User: A tryptophan in a loop stands out from an otherwise mostly helical site on the bacterial ribonuclease VapC. What does a nanobody need to bind there?

Target: MRALLDVNVLIALHDCEHVHHDRAVEWFDANIEQGWASSPLTQNGCLRVMSQAAYSHPQPLAMLVHMLQSSTAAPWHQLWPDDISILDAAHFRHAHIHSPRQLTDLYLLGLAVQHQGCLVSFDQRMPLSAVHGAEPAHMVIL

Starting nanobody: QVQLVESGGGLVQPGRSLRLSCAASGYTFNINSAAWYRQAPGKQRELVASIKKDDRITYADSVKGRFTISRDNGKNTVYLQMNSLKPEDTAVYYCNVWGPAYWGQGTQVTVSS

In silico complex, binder last:
Amino acid sequence: MRALLDVNVLIALHDCEHVHHDRAVEWFDANIEQGWASSPLTQNGCLRVMSQAAYSHPQPLAMLVHMLQSSTAAPWHQLWPDDISILDAAHFRHAHIHSPRQLTDLYLLGLAVQHQGCLVSFDQRMPLSAVHGAEPAHMVIL
Amino acid sequence: QVQLVESGGGLVQPGRSLRLSCAASGYTFNINSAAWYRQAPGKQRELVASIKKDDRITYADSVKGRFTISRDNGKNTVYLQMNSLKPEDTAVYYCNVWGPAYWGQGTQVTVSS
């Protein structure tokens, strides 16, 4: 399955001083043949977080843009458009969403299910039941 | 702006050696994690060797014992020493720094008699 990297995994992969950098790189090296994906949401999130002064290793925005341009230009990368809505009951069971913190991760899981891929995250499991068609295989926890 | 330039490829006879270099320019940090990949015509790209921040090294089974990855942070350069080359090693070799963050344009290695 092609792997959609959540914002935190994308950050860890692109920041060599990140505490989880080595875990992210090891997973990527082992799984590059499946391909990976980003969305406009994950790209924007990565740039916003890494360019903030409060980030532990902030970088100039121009450097970060160039870095993501380079990694997303590779033939094993695929852009997945943000073409579903968290509001759509065809994709999401809103009664099963229990915390505002889950919204972005559940959206990304829904996007991965639509593309018959998986979502890769460092975080603990989220409720698969909140996303129509989501199965354990659609989640990879690093 | 970071740029990666691979060099050291070429045409060689089986059993000979090549040393690939990957020089990073515009990079102000140490090279912490690096890898070499290769892609033969009509095949998927494969990992050849990687070196991690803590100096852990991984090799593909097909090259283990013949290839050696190393880095020199003083020169911002990653190397791949390729000994006992076989026709099956014929490919474009790409270096990569920080997982998908930075990639070179590749260098051709051709092993034929």

Reply: Every structure and outcome here is computed, and none is measured. Numbering runs sequentially along each chain, without an antibody scheme. The baseline is the best design so far.

User: Say we put S33T+P100Y into the binder. Gain, loss, or no real change?

Reply: A predicted loss. Originally, Ser33 in CDR1 grazes target His21, Asp22 and Val25, while Pro100 in CDR3 nestles against target Leu13, Phe28, Trp36 and Ser71. The variant has no reliable pose. Crowding is plausible, but neither change can be singled out.

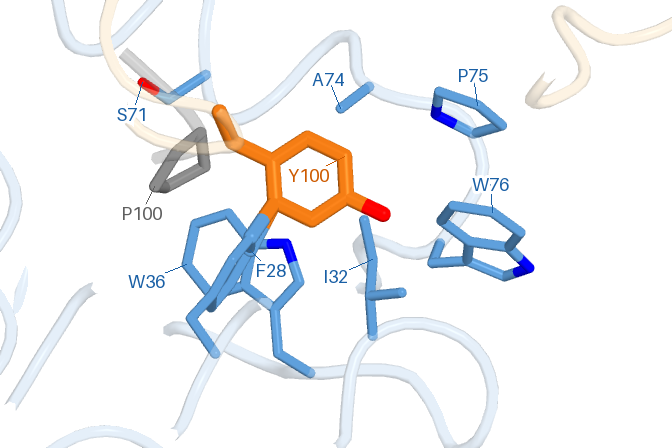
P100Y, with the old side chain gray, the new orange, and target residues including Phe28, Trp36 and Ser71 blue. In every panel, a dashed line is a polar contact in that particular model; a bond that most other predictions lack is treated as absent in the text.

User: Does K53R bind more tightly or more loosely than the baseline?

Reply: More loosely, by prediction. Lys53 in CDR2 forms a salt bridge with target Glu17. Arginine keeps the charge, yet this design cannot be placed confidently, so the cause is unclear.

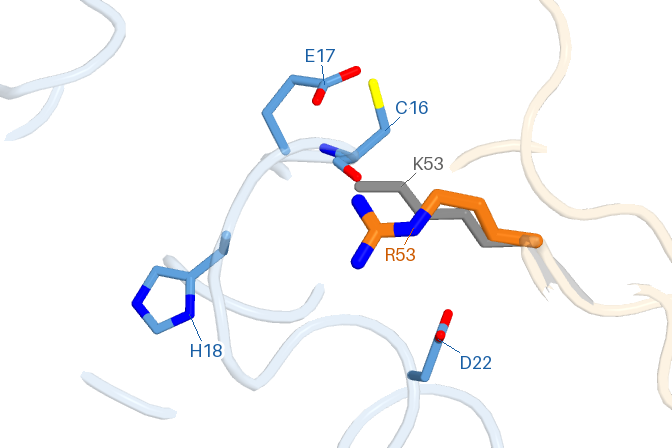
K53R laid onto the earlier pose, beside target Cys16, Glu17, His18 and Asp22.

User: State whether N30S is favourable or unfavourable.

Reply: Favourable in the model, and it becomes the baseline. Neither residue at this CDR1 position steadily touches the target, so contacts don't explain the gain.

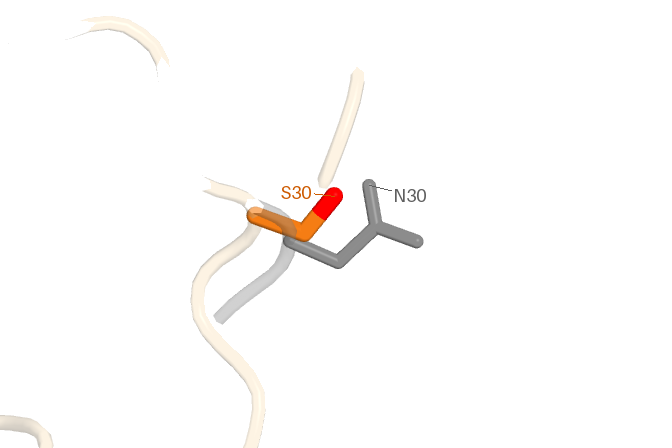
N30S, with no target residue close enough to draw.

User: Is K52R+W98G a stronger binder than the baseline?

Reply: Yes, predicted stronger, and both changes carry forward. In CDR2, Arg52 keeps lysine's contact with target Val25 and salt bridge to Asp29, but leaves Glu26. In CDR3, Trp98 rests on target Cys16, whereas glycine only brushes Leu13 and His21. Contacts with target His66 and Met63 also disappear. Shedding bulk may help the loop settle, though neither change is isolated.

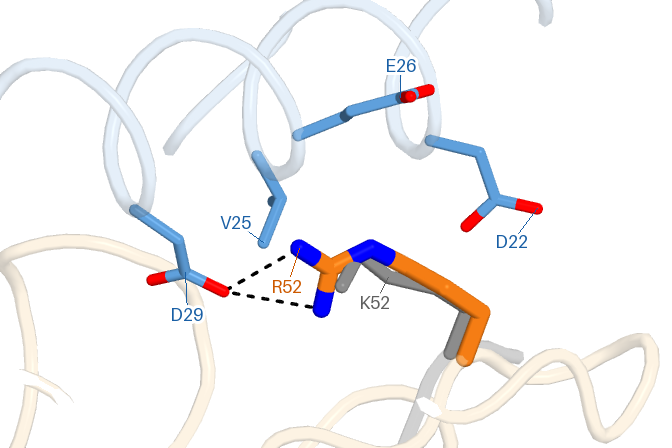
K52R with target Asp22, Val25, Glu26 and Asp29.

User: What's the expected effect of K53S?

Reply: Positive, so it stays. In this baseline, binder Lys53 only skims target Cys16, Glu17 and Asp22. Serine hydrogen-bonds to Asp22 through both side chain and backbone, and binder Arg52 gains a salt bridge to target Glu26. A short polar residue seems to seat CDR2 better.

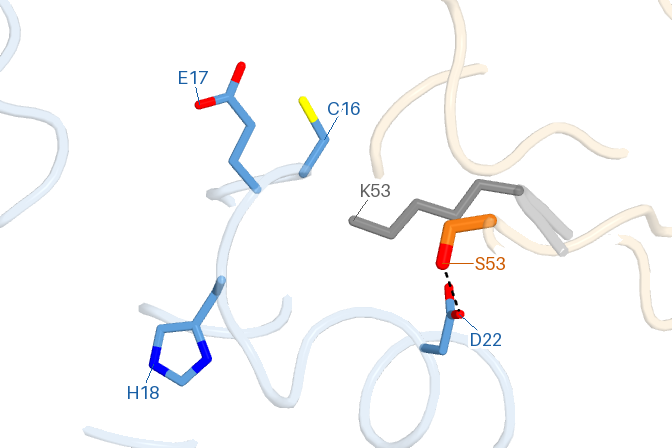
K53S with target Cys16, Glu17, His18 and Asp22.

User: Does Y102K leave affinity intact?

Reply: No, predicted affinity drops sharply. Tyr102 in CDR3 lightly touches target Met67, and with lysine no dependable pose emerges. A charge may be unwelcome beside that hydrophobic side chain.

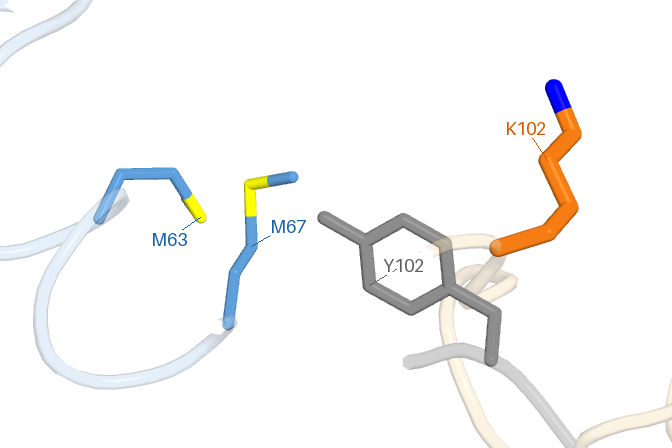
Y102K with target Met63 and Met67.

User: Suppose we introduce R52Y+G99Y+A101T. Gain, loss, or no real change?

Reply: A large computed loss. In the baseline, binder Arg52 pairs with target Glu26, Gly99 grazes target Leu13, His21 and Val25, and Ala101 meets target Met67 and Ser70. The variant has no trustworthy pose. Lost charge or a crowded CDR3 could each be responsible.

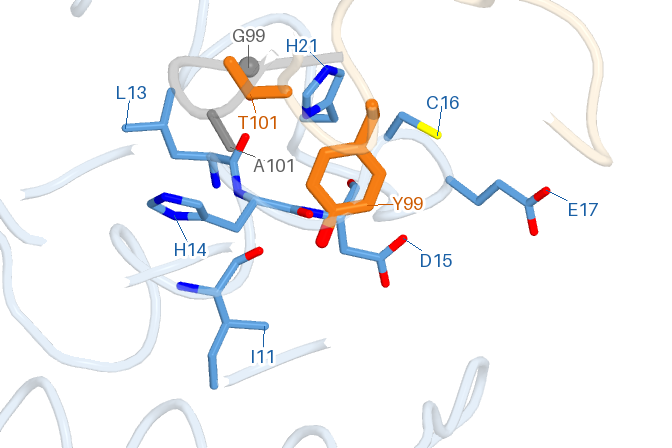
G99Y+A101T laid onto the earlier pose, near target Leu13, His14, Cys16 and His21.

User: Does F29L bind more tightly or more loosely?

Reply: Neither; it is predicted to bind about as well, and the baseline stands. Neither side chain at this CDR1 position holds a steady target contact. Elsewhere, binder Arg52 loses its bridge to target Glu26 without evident cost.

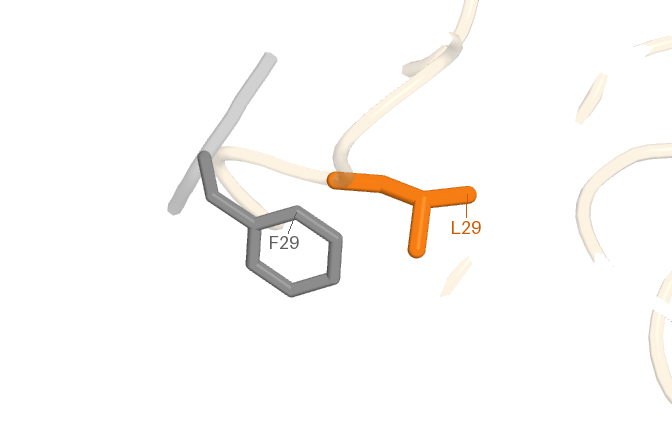
F29L, with the old binder laid onto the new pose and no target residue near enough to draw.

User: Is D54G favourable or unfavourable?

Reply: Favourable by prediction, and it is kept. Asp54 in CDR2 sits near target Asp22, so glycine, which makes no steady contact, probably relieves repulsion between the acids. Binder Ser33 gains a hydrogen bond to target His21 and framework Gln44 meets target Glu33, although Arg52 lets go of target Asp22 and Glu26.

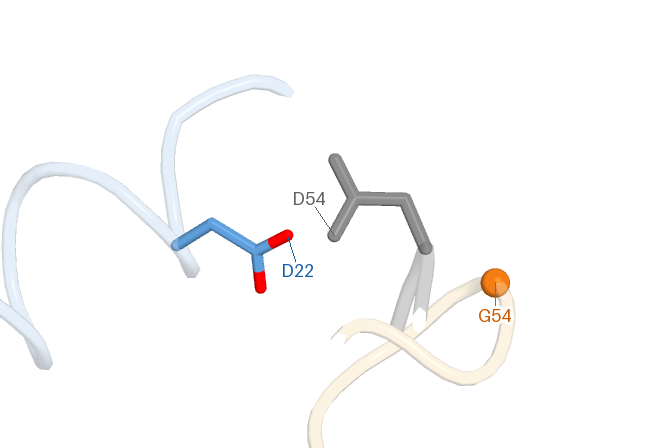
D54G with target Asp22.

User: Is Y102G stronger than the baseline?

Reply: No, equivalent in the model, so it is not adopted. The binder's ring no longer lies against target Met67 and Ser70, but neighbouring Ala101 picks up Met67. The ring looks dispensable, suggesting that Y102K suffers from adding lysine rather than removing tyrosine.

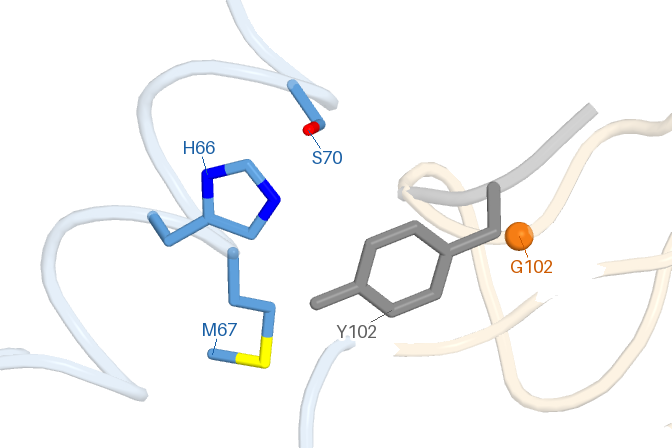
Y102G with target His66, Met67 and Ser70.

User: What's the predicted effect of P100Y alone?

Reply: Negative. Binder Pro100 fits against target Leu13, His14, Phe28 and Ser71. Tyrosine trades His14 and Ser71 for Val25 and adds hydrogen bonds to target Asp29 and the Leu13 backbone. Framework Trp103 loses target Phe28. Proline's compact, rigid shape apparently matters more than the extra bonds.

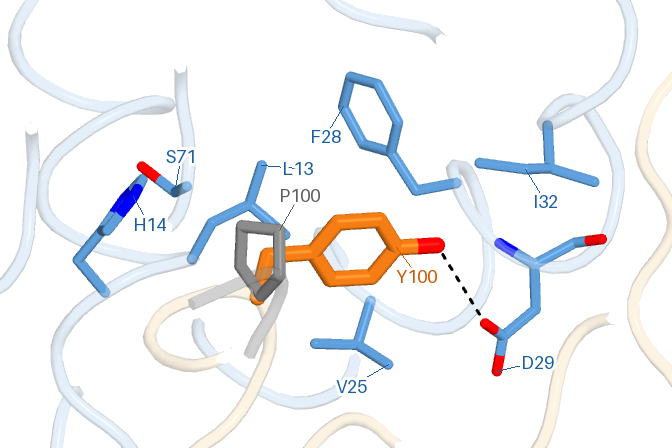
P100Y with target Leu13, His14, Val25, Phe28, Asp29 and Ser71.

User: Does S50K preserve affinity?

Reply: No, modelled affinity drops. Ser50 in CDR2 hardly reaches target Asp29. Lysine forms a salt bridge with it, but the binder adopts a different pose, perhaps because the longer side chain doesn't fit the original arrangement.

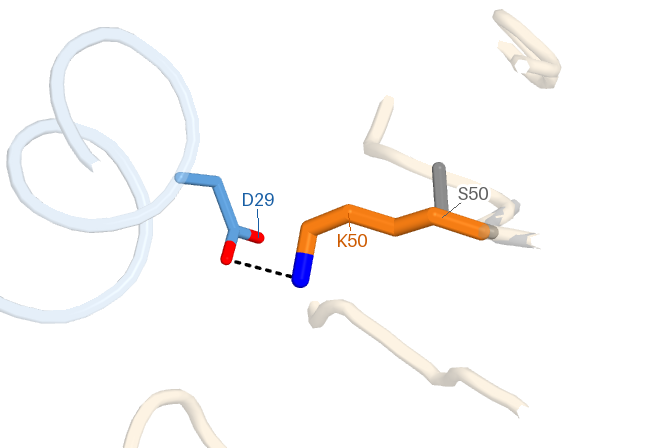
S50K beside target Asp29, with the old binder laid onto the new pose.

User: Say we make S33V+R56H. Gain, loss, or no real change?

Reply: A large predicted loss. Valine lacks the hydroxyl of binder Ser33 and loses the hydrogen bond to target His21, while histidine forfeits the salt bridge from Arg56 in CDR2 to target Glu26. The pose shifts, and binder Arg52 parts from target Asp29. Losing these polar links probably hurts, but each change's share is unknown.

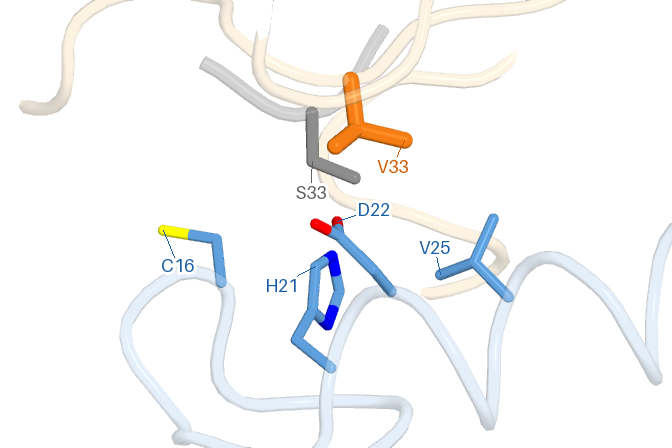
S33V with target Cys16, His21, Asp22 and Val25.

User: Does T28Y+A101I+Y102W bind more tightly or more loosely?

Reply: Far more loosely, as computed. Tyr28 in CDR1 grazes target Gln59, where threonine has no steady contact. In CDR3, Ile101 keeps the backbone bond to target Ser70 and adds His14 and Met67, while Trp102 adds target His66. However, binder Ser33 and Pro100 lose some packing, and framework Glu46 approaches the like-charged target Glu33. The combined bulk may disturb the fit.

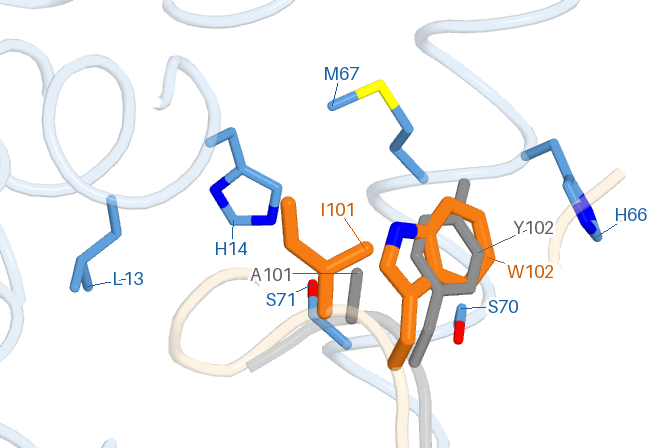
A101I+Y102W with target His14, His66, Met67 and Ser70.

User: State whether F29L+D55G+T58K is favourable or unfavourable.

Reply: Favourable in the prediction, and all three are kept. In CDR2, Lys58 forms a salt bridge with target Glu26 that threonine lacks. Position 55 has no steady contact either way, but neighbouring Gly54 gains a backbone hydrogen bond to target Asp22. Binder Leu29 gives up phenylalanine's contact with target Gln59. F29L alone looks neutral on an earlier baseline, so a more positive CDR2 is a plausible, unproven explanation.

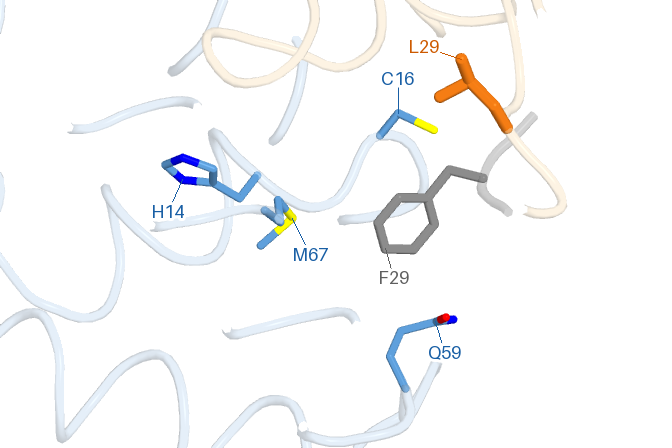
F29L with target His14, Cys16, Gln59 and Met67.

User: Which design is best overall?

Reply: The one carrying F29L+N30S+K52R+K53S+D54G+D55G+T58K+W98G, predicted to bind far better than the start, with a confidently modelled interface.

Final sequence: QVQLVESGGGLVQPGRSLRLSCAASGYTLSINSAAWYRQAPGKQRELVASIRSGGRIKYADSVKGRFTISRDNGKNTVYLQMNSLKPEDTAVYYCNVGGPAYWGQGTQVTVSS

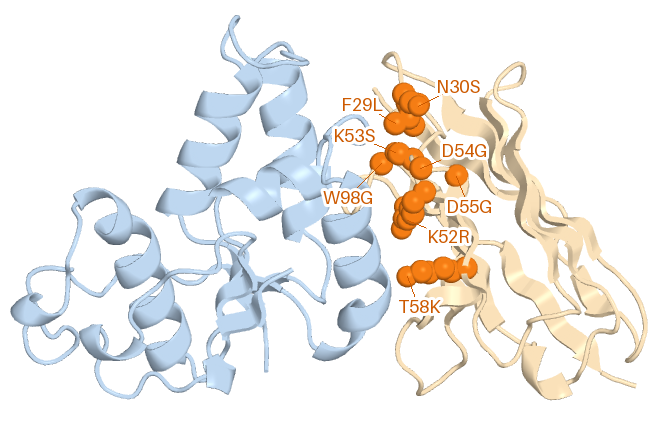
The final complex, with the target pale blue, the binder pale orange, and side chains that differ from the start as orange spheres.

User: What does this target want from a binder?

Reply: The predictions favour a CDR2 that complements the target's acidic helix: Arg52 pairs with target Asp29, and Arg56 and Lys58 with target Glu26. The binder's small Ser53 and Gly54 hydrogen-bond to target Asp22, and its Ser33 to target His21.

They also favour compact hydrophobic packing from CDR3, with Pro100 against target Leu13 and Phe28, and Ala101 against target Met67. The framework contributes too: Tyr37 hydrogen-bonds to target Asp29, while Arg45 and Trp103 lie against target Trp76.

In the binder, they disfavour an acid at 54, long basic side chains at 53, lysine at 50 or 102, tyrosine at 100, and replacing Ser33 and Arg56 together. Extra contacts seem to help only when the surrounding fit survives.